The target is a DUF892 family protein from Halomonas: MSHPHSPALPAALLPDELLALASDQERQEMGHYRRLAFGFLPFGRGISRLMATLGIECERRLGDIHRQARDLAAGASASESSAGPDRAGRAGSGKTICLITGRGQALAVLKHAEAWAEYAVRVAMHLQEVNATPCLQPLLLGLLAQKQAERHILAELVTAYDGQEAEDARLASRDWPRGWLAGARRLPGQPSG

The starting design is a 63-residue minibinder: PSDEEIGEMAVDIIESLLLNVKDKDELEAELTELKKEVKSKADSNNEAVKFALFIIKGFLDAL

Modelled complex:
């Protein structure tokens, strides 16, 4: 037994269990992005929109997972607990919303989000590796690819935000966006010059 | 007003409420009413409306 803490990794994970794990992960991520979108709103509307876009993609993936679960239940006839409406597991841990008020706080929060996205990629890789149900593989690979793209987006955001501070330190030190348009209005990945 | 304009106006209202209203109960009531108004006036499939509703849900879920 090489992994004493891996009860969810048996070689014969049932399809319903795997889909429930994927669904729980998406709900957690959606809650995280939702809090970030709100927290960034007065600091930078562009960053806020990006966070909301990532969270809305989590909702779309949840819909894909639910559709797959229904397709499996229809083929299996009676086991449809997938109808679990939202599954009482509203994983959104009820955390206090923290408004972003400073550039240093913003960068720290973005780095934390990047680290969380890296973890989410590892979880997605693990799920598709332990999947013993071939018809789920396209869904799981699609989830993995999207989480890899999200991690990349967050990494670029951190880099561009850090570079923007180095490039326009005089402008950023003057304009802390609290409902004002700020120099950080540009989205990550757009060249500043 | 287009759905996009309604969504963008809603985001402006949310930001104004956050800056000017400090009472949590009042803020919750205002955001709940704004959510209802946006849903009644605009298509929730529009991207700007989705953004506004996503933000409102984020705050209401944290209460």
């Amino acid at each position: 037994m090489s992994h004493p803490h891996s009860p969810a990794l048996p070689a014969a994970l049932l399809p319903d269990e795997l889909l429930a794990l994927a669904s729980d992960q998406e709900r957690q991520e959606m809650g995280h992005y939702r809090r970030l979108a709100f927290g960034f709103l007065p600091f930078g509307r562009g960053i806020s929109r990006l966070m909301a876009t990532l969270g809305i993609e989590c909702e779309r993936r949840l819909g894909d997972i639910h559709r797959q679960a229904r397709d499996l239940a229809a083929g299996a006839s009676a086991s449809e607990s997938s109808a679990g409406p939202d599954r009482a597991g509203r994983a959104g841990s009820g955390k206090t919303i923290c408004l972003i008020t400073g550039r240093g706080q913003a960068l720290a929060v973005l780095k934390h989000a990047e680290a969380w996205a890296e973890y989410a990629v590892r979880v997605a890789m693990h799920l598709q590796e332990v999947n013993a149900t071939p018809c789920l593989q396209p869904l799981l690979l699609g989830l993995l690819a999207q989480k890899q793209a999200e991690r990349h987006i967050l990494a670029e955001l951190v880099t561009a935000y850090d570079g923007q501070e180095a490039e326009d330190a005089r402008l950023a030190s003057r304009d802390w966006p609290r409902g004002w348009l700020a120099g950080a209005r540009r989205l990550p990945g757009q060249p500043s010059g | 007003p287009s759905d996009e304009e309604i969504g963008e106006m809603a985001v402006d209202i949310i930001e104004s409420l956050l800056l000017n209203v400090k009472d949590k109960d009042e803020l919750e009531a205002e955001l709940t009413e704004l959510k209802k108004e946006v849903k009644s006036k605009a298509d929730s499939n529009n991207e700007a409306v989705k953004f506004a509703l996503f933000i409102i849900k984020g705050f209401l879920d944290a209460l």

The site is mostly helical. Target A37, F38, L41, A52 and I56 form a nonpolar surface, bordered by the positive charges of target R34, R45 and R49 and by a loop carrying target I97 and L99. The binder meets it with helices 1 and 3. All structures and outcomes here are computed from models of the complex, and none is measured. Residues belong to the binder unless marked as the target's.

## Step 1: F54V

F54, on helix 3, lies against target Y33, R34, A37, A52, G55 and I56. With valine here, the modelled interface improves greatly, and the substitution is kept. V54 retains target R34, A52 and I56, while the binder shifts and K50 reaches target I56. In this sequence, the smaller side chain may let the helix settle more comfortably.

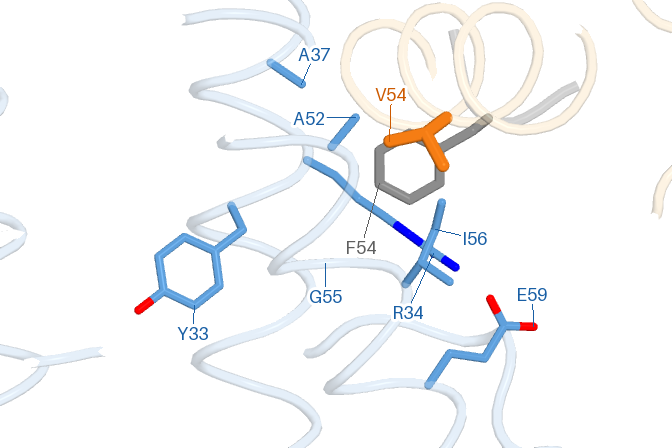
F54V beside target R34, A52 and I56, with the old side chain gray, the new one orange and target residues blue. Only one of the repeated predictions is pictured each time, with dashes for its possible hydrogen bonds; only those that persist from model to model count as bonds in the text.

## Step 2: F51Q+F59V

On helix 3, F51 contacts target S48, R49 and A52, and F59 contacts target F38. The pair ranks far lower than the best design so far and is dropped. The binder has no reliable placement. Loss of nonpolar surface is a plausible cause, but this step cannot separate the two substitutions.

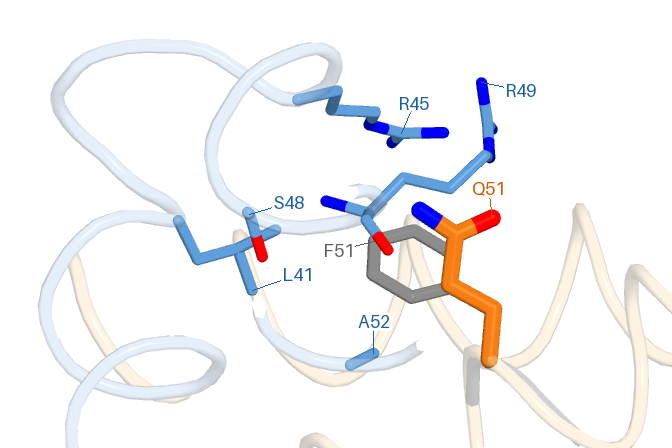
F51Q, laid onto the earlier design's pose, near target S48, R49 and A52.

## Step 3: G58I

G58, on helix 3, only grazes target R34, R35 and F38. Isoleucine is predicted to be very harmful, so glycine stays. No dependable binding geometry emerges. The helix probably passes too close to the target here to admit a branched side chain.

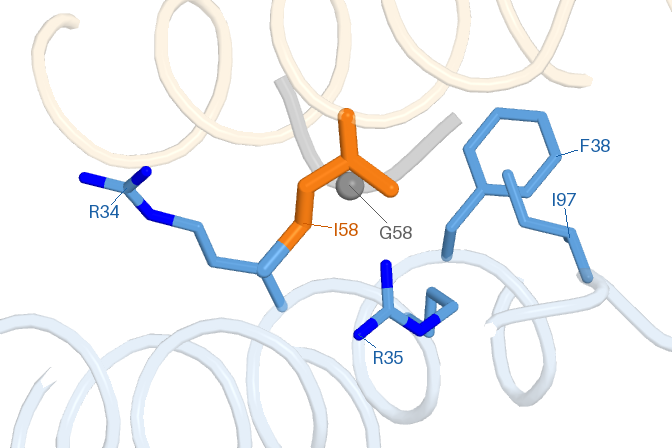
G58I beside target R34, R35 and F38.

## Step 4: F59V

F59, which rests on target F38, now changes alone. The variant ranks far higher and becomes the best design so far. V59 still meets target F38, as A62 now does, while F51 gains target L41 and L63 gains target I97. Some contacts lapse, including that of L18 with target F38. Removing the ring may let the end of helix 3 fit more closely. The result also points to F51Q as the problem in step 2.

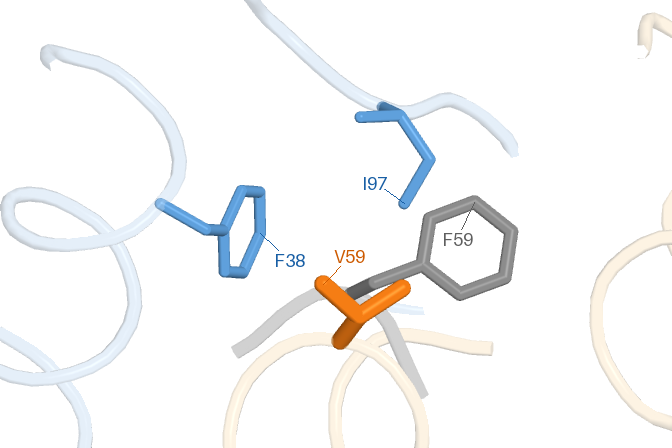
F59V beside target F38 and I97.

## Step 5: F51W+V54F

F51 touches target L41, S48, R49 and A52, and V54 touches target A52 and I56. The modelled interface improves, and both substitutions are carried forward.

In a shifted pose, W51 lies against target R45, S48, R49 and A52 and hydrogen-bonds to that serine. F54 regains its original partners, adds target M30 and E59, and makes a backbone hydrogen bond to target R34. Elsewhere, E4 forms a salt bridge with target R49, and I55 reaches target L41. Neither substitution can take sole credit. Since valine ranks higher in step 1, the preferred size at position 54 seems to depend on its neighbors.

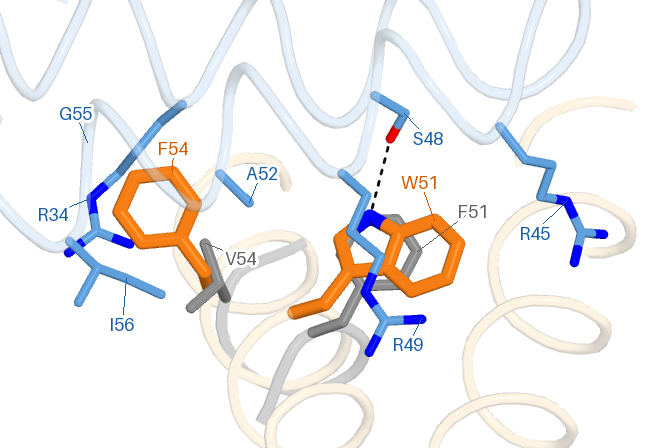
F51W+V54F among target R34, R45, S48, R49, A52 and I56.

## Step 6: L18M

L18, on helix 1, rests against target L99. With methionine the modelled interface deteriorates sharply, and leucine is retained. M18 contacts target F38 instead, the binder moves, and A62 trades target F38 for target I97. The longer, flexible chain may favor a poorer seating, despite new salt bridges elsewhere.

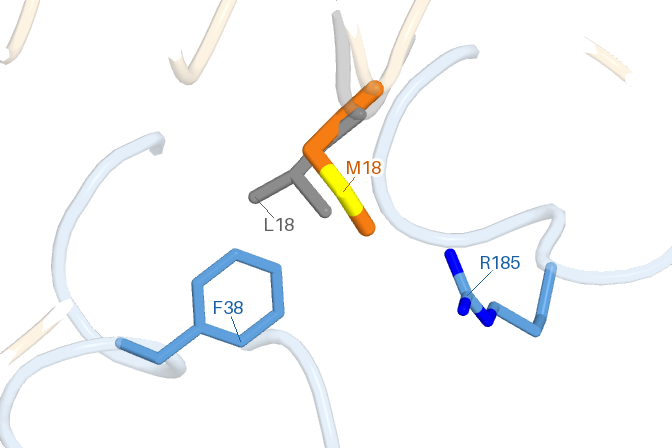
L18M near target F38 and R185, with the old binder laid onto the new pose.

## Step 7: L63W

L63, in the binder's terminal loop, contacts target I97. Tryptophan ranks far lower and is set aside. W63 merely brushes target R90 and K95, and in the altered pose F54 loses target Y33 and its backbone hydrogen bond. The broad ring apparently cannot occupy the space that suits leucine.

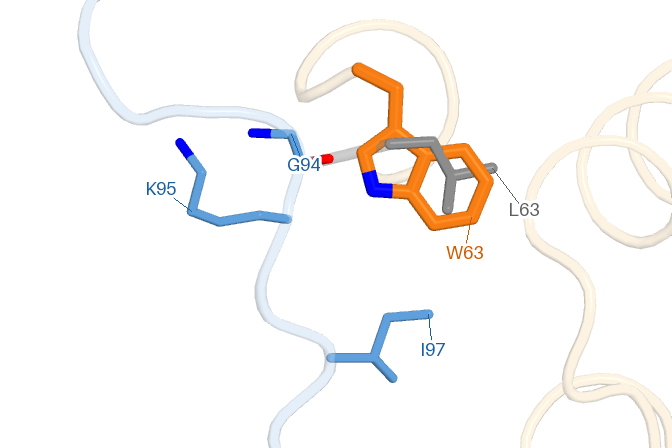
L63W near target G94, K95 and I97, with the old binder laid onto the new pose.

## Step 8: D12E

D12, on helix 1, forms a salt bridge with target R45. Glutamate is predicted to be harmless, but offers no gain and is not adopted. E12 keeps the bridge and lies along the arginine, while V11 loses touch with it. Either acid seems able to reach this flexible partner.

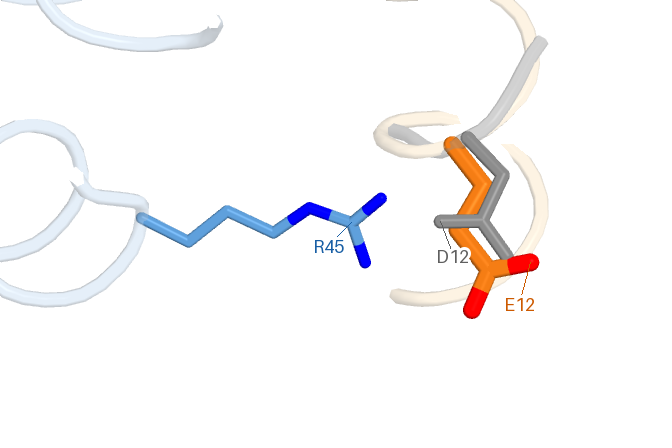
D12E beside target R45.

## Step 9: I55W

I55, on helix 3, sits against target A37, F38 and L41. Tryptophan is predicted to be very harmful and is discarded. The binder cannot be placed with confidence, probably because the large ring overfills a space that isoleucine already occupies well.

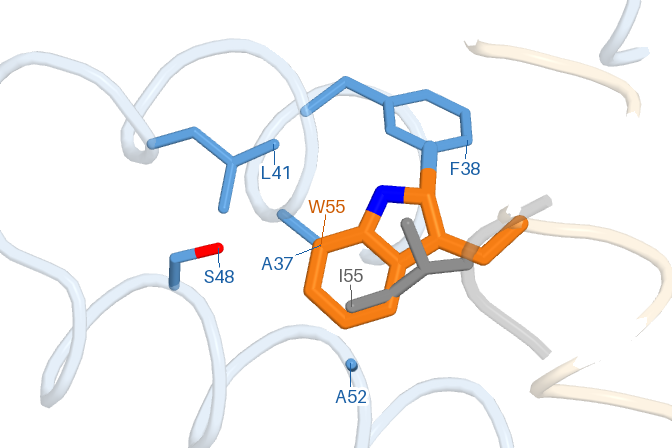
I55W among target A37, F38 and L41.

## Step 10: V11I+K57D

V11, on helix 1, touches target R45, and K57, on helix 3, touches target R34. The ranking hardly moves, and the best design so far stands. I11 keeps its contact, whereas D57 scarcely reaches target R34 despite its complementary charge. F54 loses its backbone hydrogen bond, which suggests that this bond alone is not decisive.

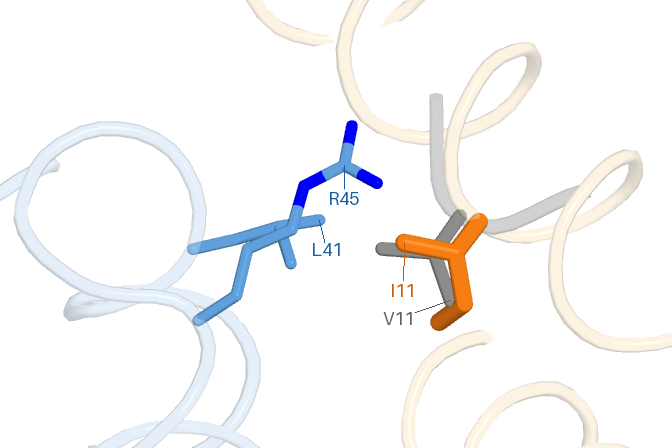
V11I beside target L41 and R45.

## Step 11: E47Q

E47, on helix 3, makes only glancing contact with target R49. The modelled interface is essentially unchanged, and glutamate stays. Q47 is just as marginal, so the charge here probably contributes little.

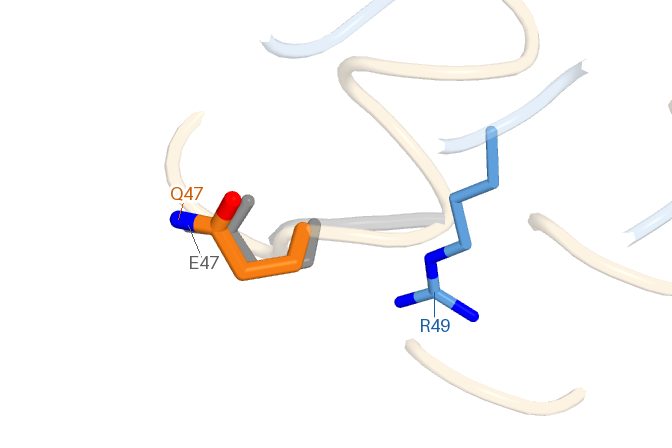
E47Q beside target R49.

## Step 12: E15N

E15, on helix 1, touches target L41 and forms a salt bridge with target R45. Asparagine ranks about level and is not carried forward. N15 keeps the leucine contact but loses the bridge, while V11 moves from target R45 to target L41. D12 may supply enough negative charge for the arginine.

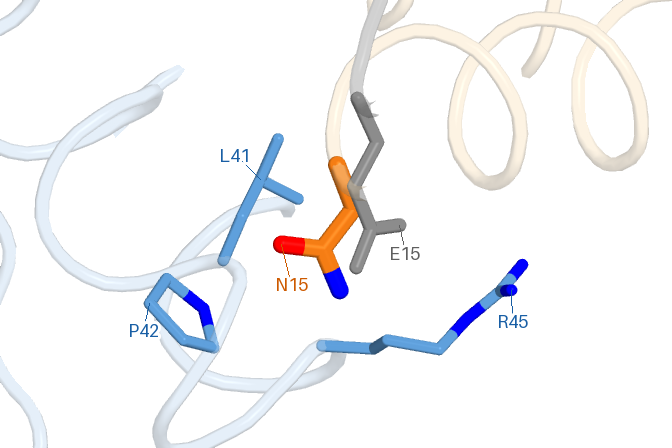
E15N beside target L41, P42 and R45.

## Step 13: L18R+K57R

L18 contacts target L99, and K57 contacts target R34. The pair is predicted to be harmful and is dropped. R18 spans target F38 and L99, while R57 bridges to target E59 but sits near the like charge of target R34. The binder shifts, separating A62 from target F38 and L63 from target I97. Repulsion and lost packing may both contribute, and neither substitution is isolated.

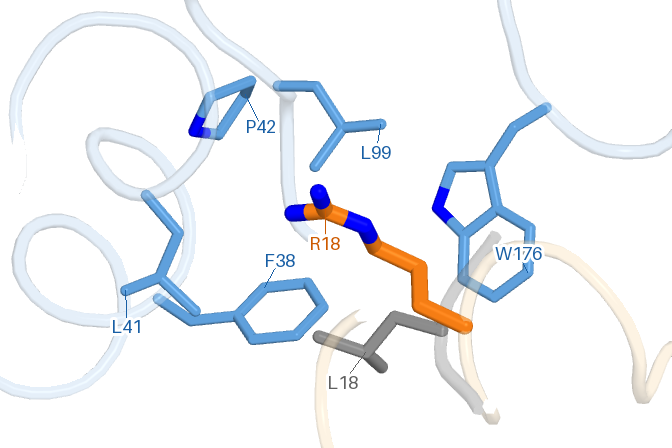
L18R near target F38, L41 and L99, with the old binder laid onto the new pose.

## Step 14: V11I+V59I

V11 rests on target R45, and V59 on target F38. The modelled interface deteriorates greatly, so both valines remain. Each isoleucine keeps its partner, but the pose changes, parting E15 from target L41 and L18 from target L99. Because V11I is tolerated in step 10, extra bulk at position 59 is the likelier cause, although it is not tested alone here.

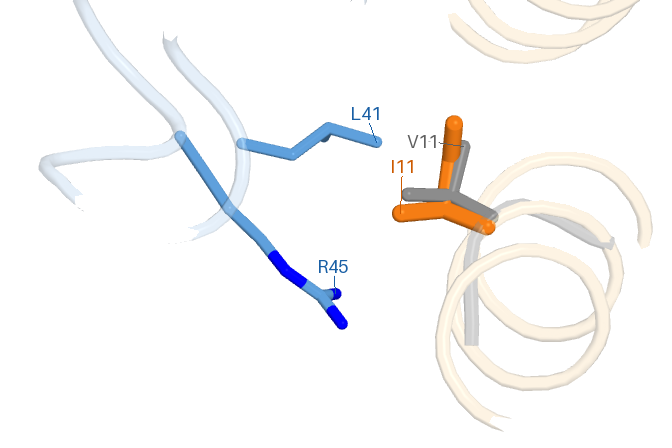
V11I near target L41 and R45, with the old binder laid onto the new pose.

## Step 15: V11W

V11, next to target R45, now becomes tryptophan. This variant ranks far lower and is not kept. The model finds no convincing arrangement for the complex. Position 11 appears to have room for isoleucine but not for a fused ring.

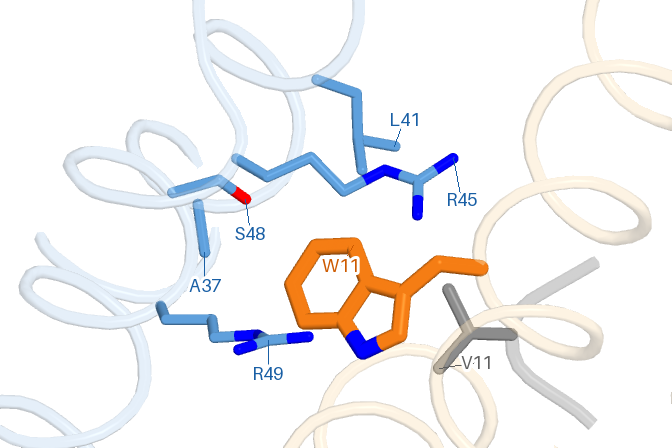
V11W among target L41, R45, S48 and R49.

## Step 16: W51Q+A62D

W51 covers target R45, S48, R49 and A52, and A62, at the end of helix 3, touches target F38. The pair ranks lower, leaving the best design so far in place. Q51 contacts target R49, A52 and I56 and hydrogen-bonds to target T53 instead of target S48. D62 adds a salt bridge with target R35, but E4 loses its bridge and I55 loses target L41. The new polar contacts may not repay the lost ring, consistent with step 2, though A62D could share the blame.

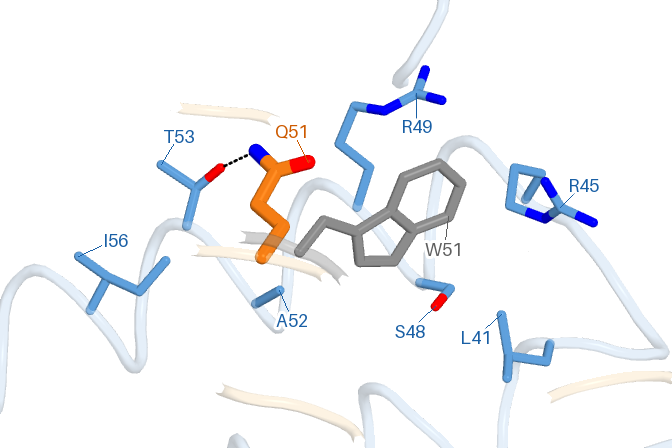
W51Q among target S48, R49, A52, T53 and I56.

## Step 17: E15M+D61Q

E15 meets target L41 and pairs with target R45, while D61, on helix 3, only skims target R34. Together the substitutions are predicted to be very harmful, and neither is kept. M15 lies on target L41 and P42, and Q61 stays peripheral. As the binder shifts, L18 moves from target L99 to target F38, and K57 leaves target R34. Given step 12, the missing salt bridge is an unlikely sole cause, and the contacts do not show which substitution is responsible.

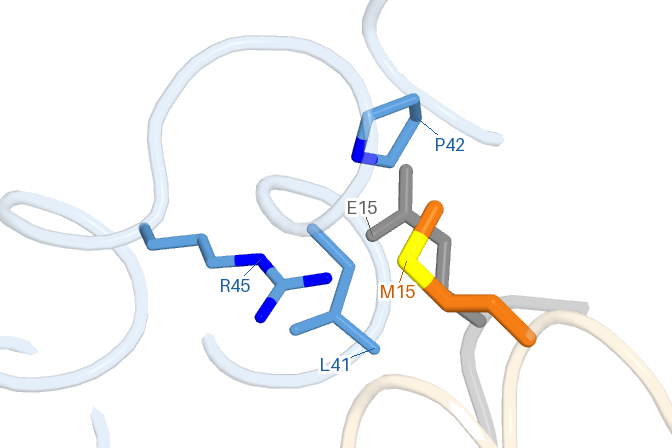
E15M beside target L41, P42 and R45.

## The resulting design

The best design overall comes from step 5 and ranks far higher than the start. Position 54 has returned to phenylalanine, so the net change is F51W+F59V.

Its sequence is: PSDEEIGEMAVDIIESLLLNVKDKDELEAELTELKKEVKSKADSNNEAVKWALFIIKGVLDAL

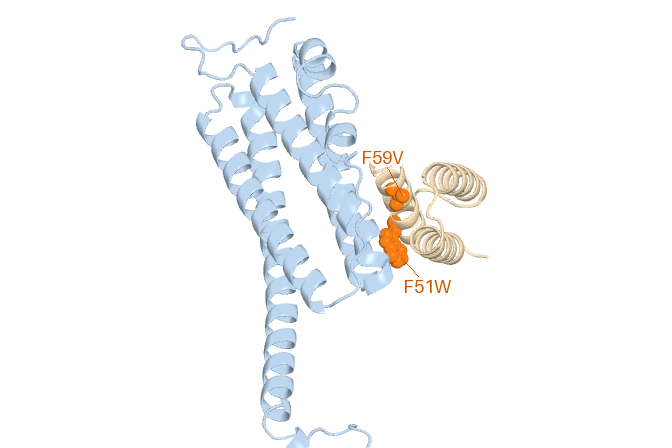
The whole final complex, with the target pale blue, the binder pale orange and the side chains of W51 and V59 as orange spheres.

The predictions favor an interface carried by helix 3. They prefer an aromatic residue at position 51 against target S48, R49 and A52, with W51 and F54 the best pairing tried. Near target F38 they favor modest sizes: isoleucine at 55, glycine at 58 and valine at 59. Leucines at 18 and 63 suit target L99 and I97. On helix 1, a small branched residue at 11 and an acid at 12 complement target R45, while the charges at 15 and 47 each appear dispensable.

The predictions argue against tryptophan at 11, 55 or 63, isoleucine at 58, methionine at 18, and probably glutamine at 51 or anything larger than valine at 59. In these models, extra salt bridges at the rim do not make up for disturbed nonpolar packing.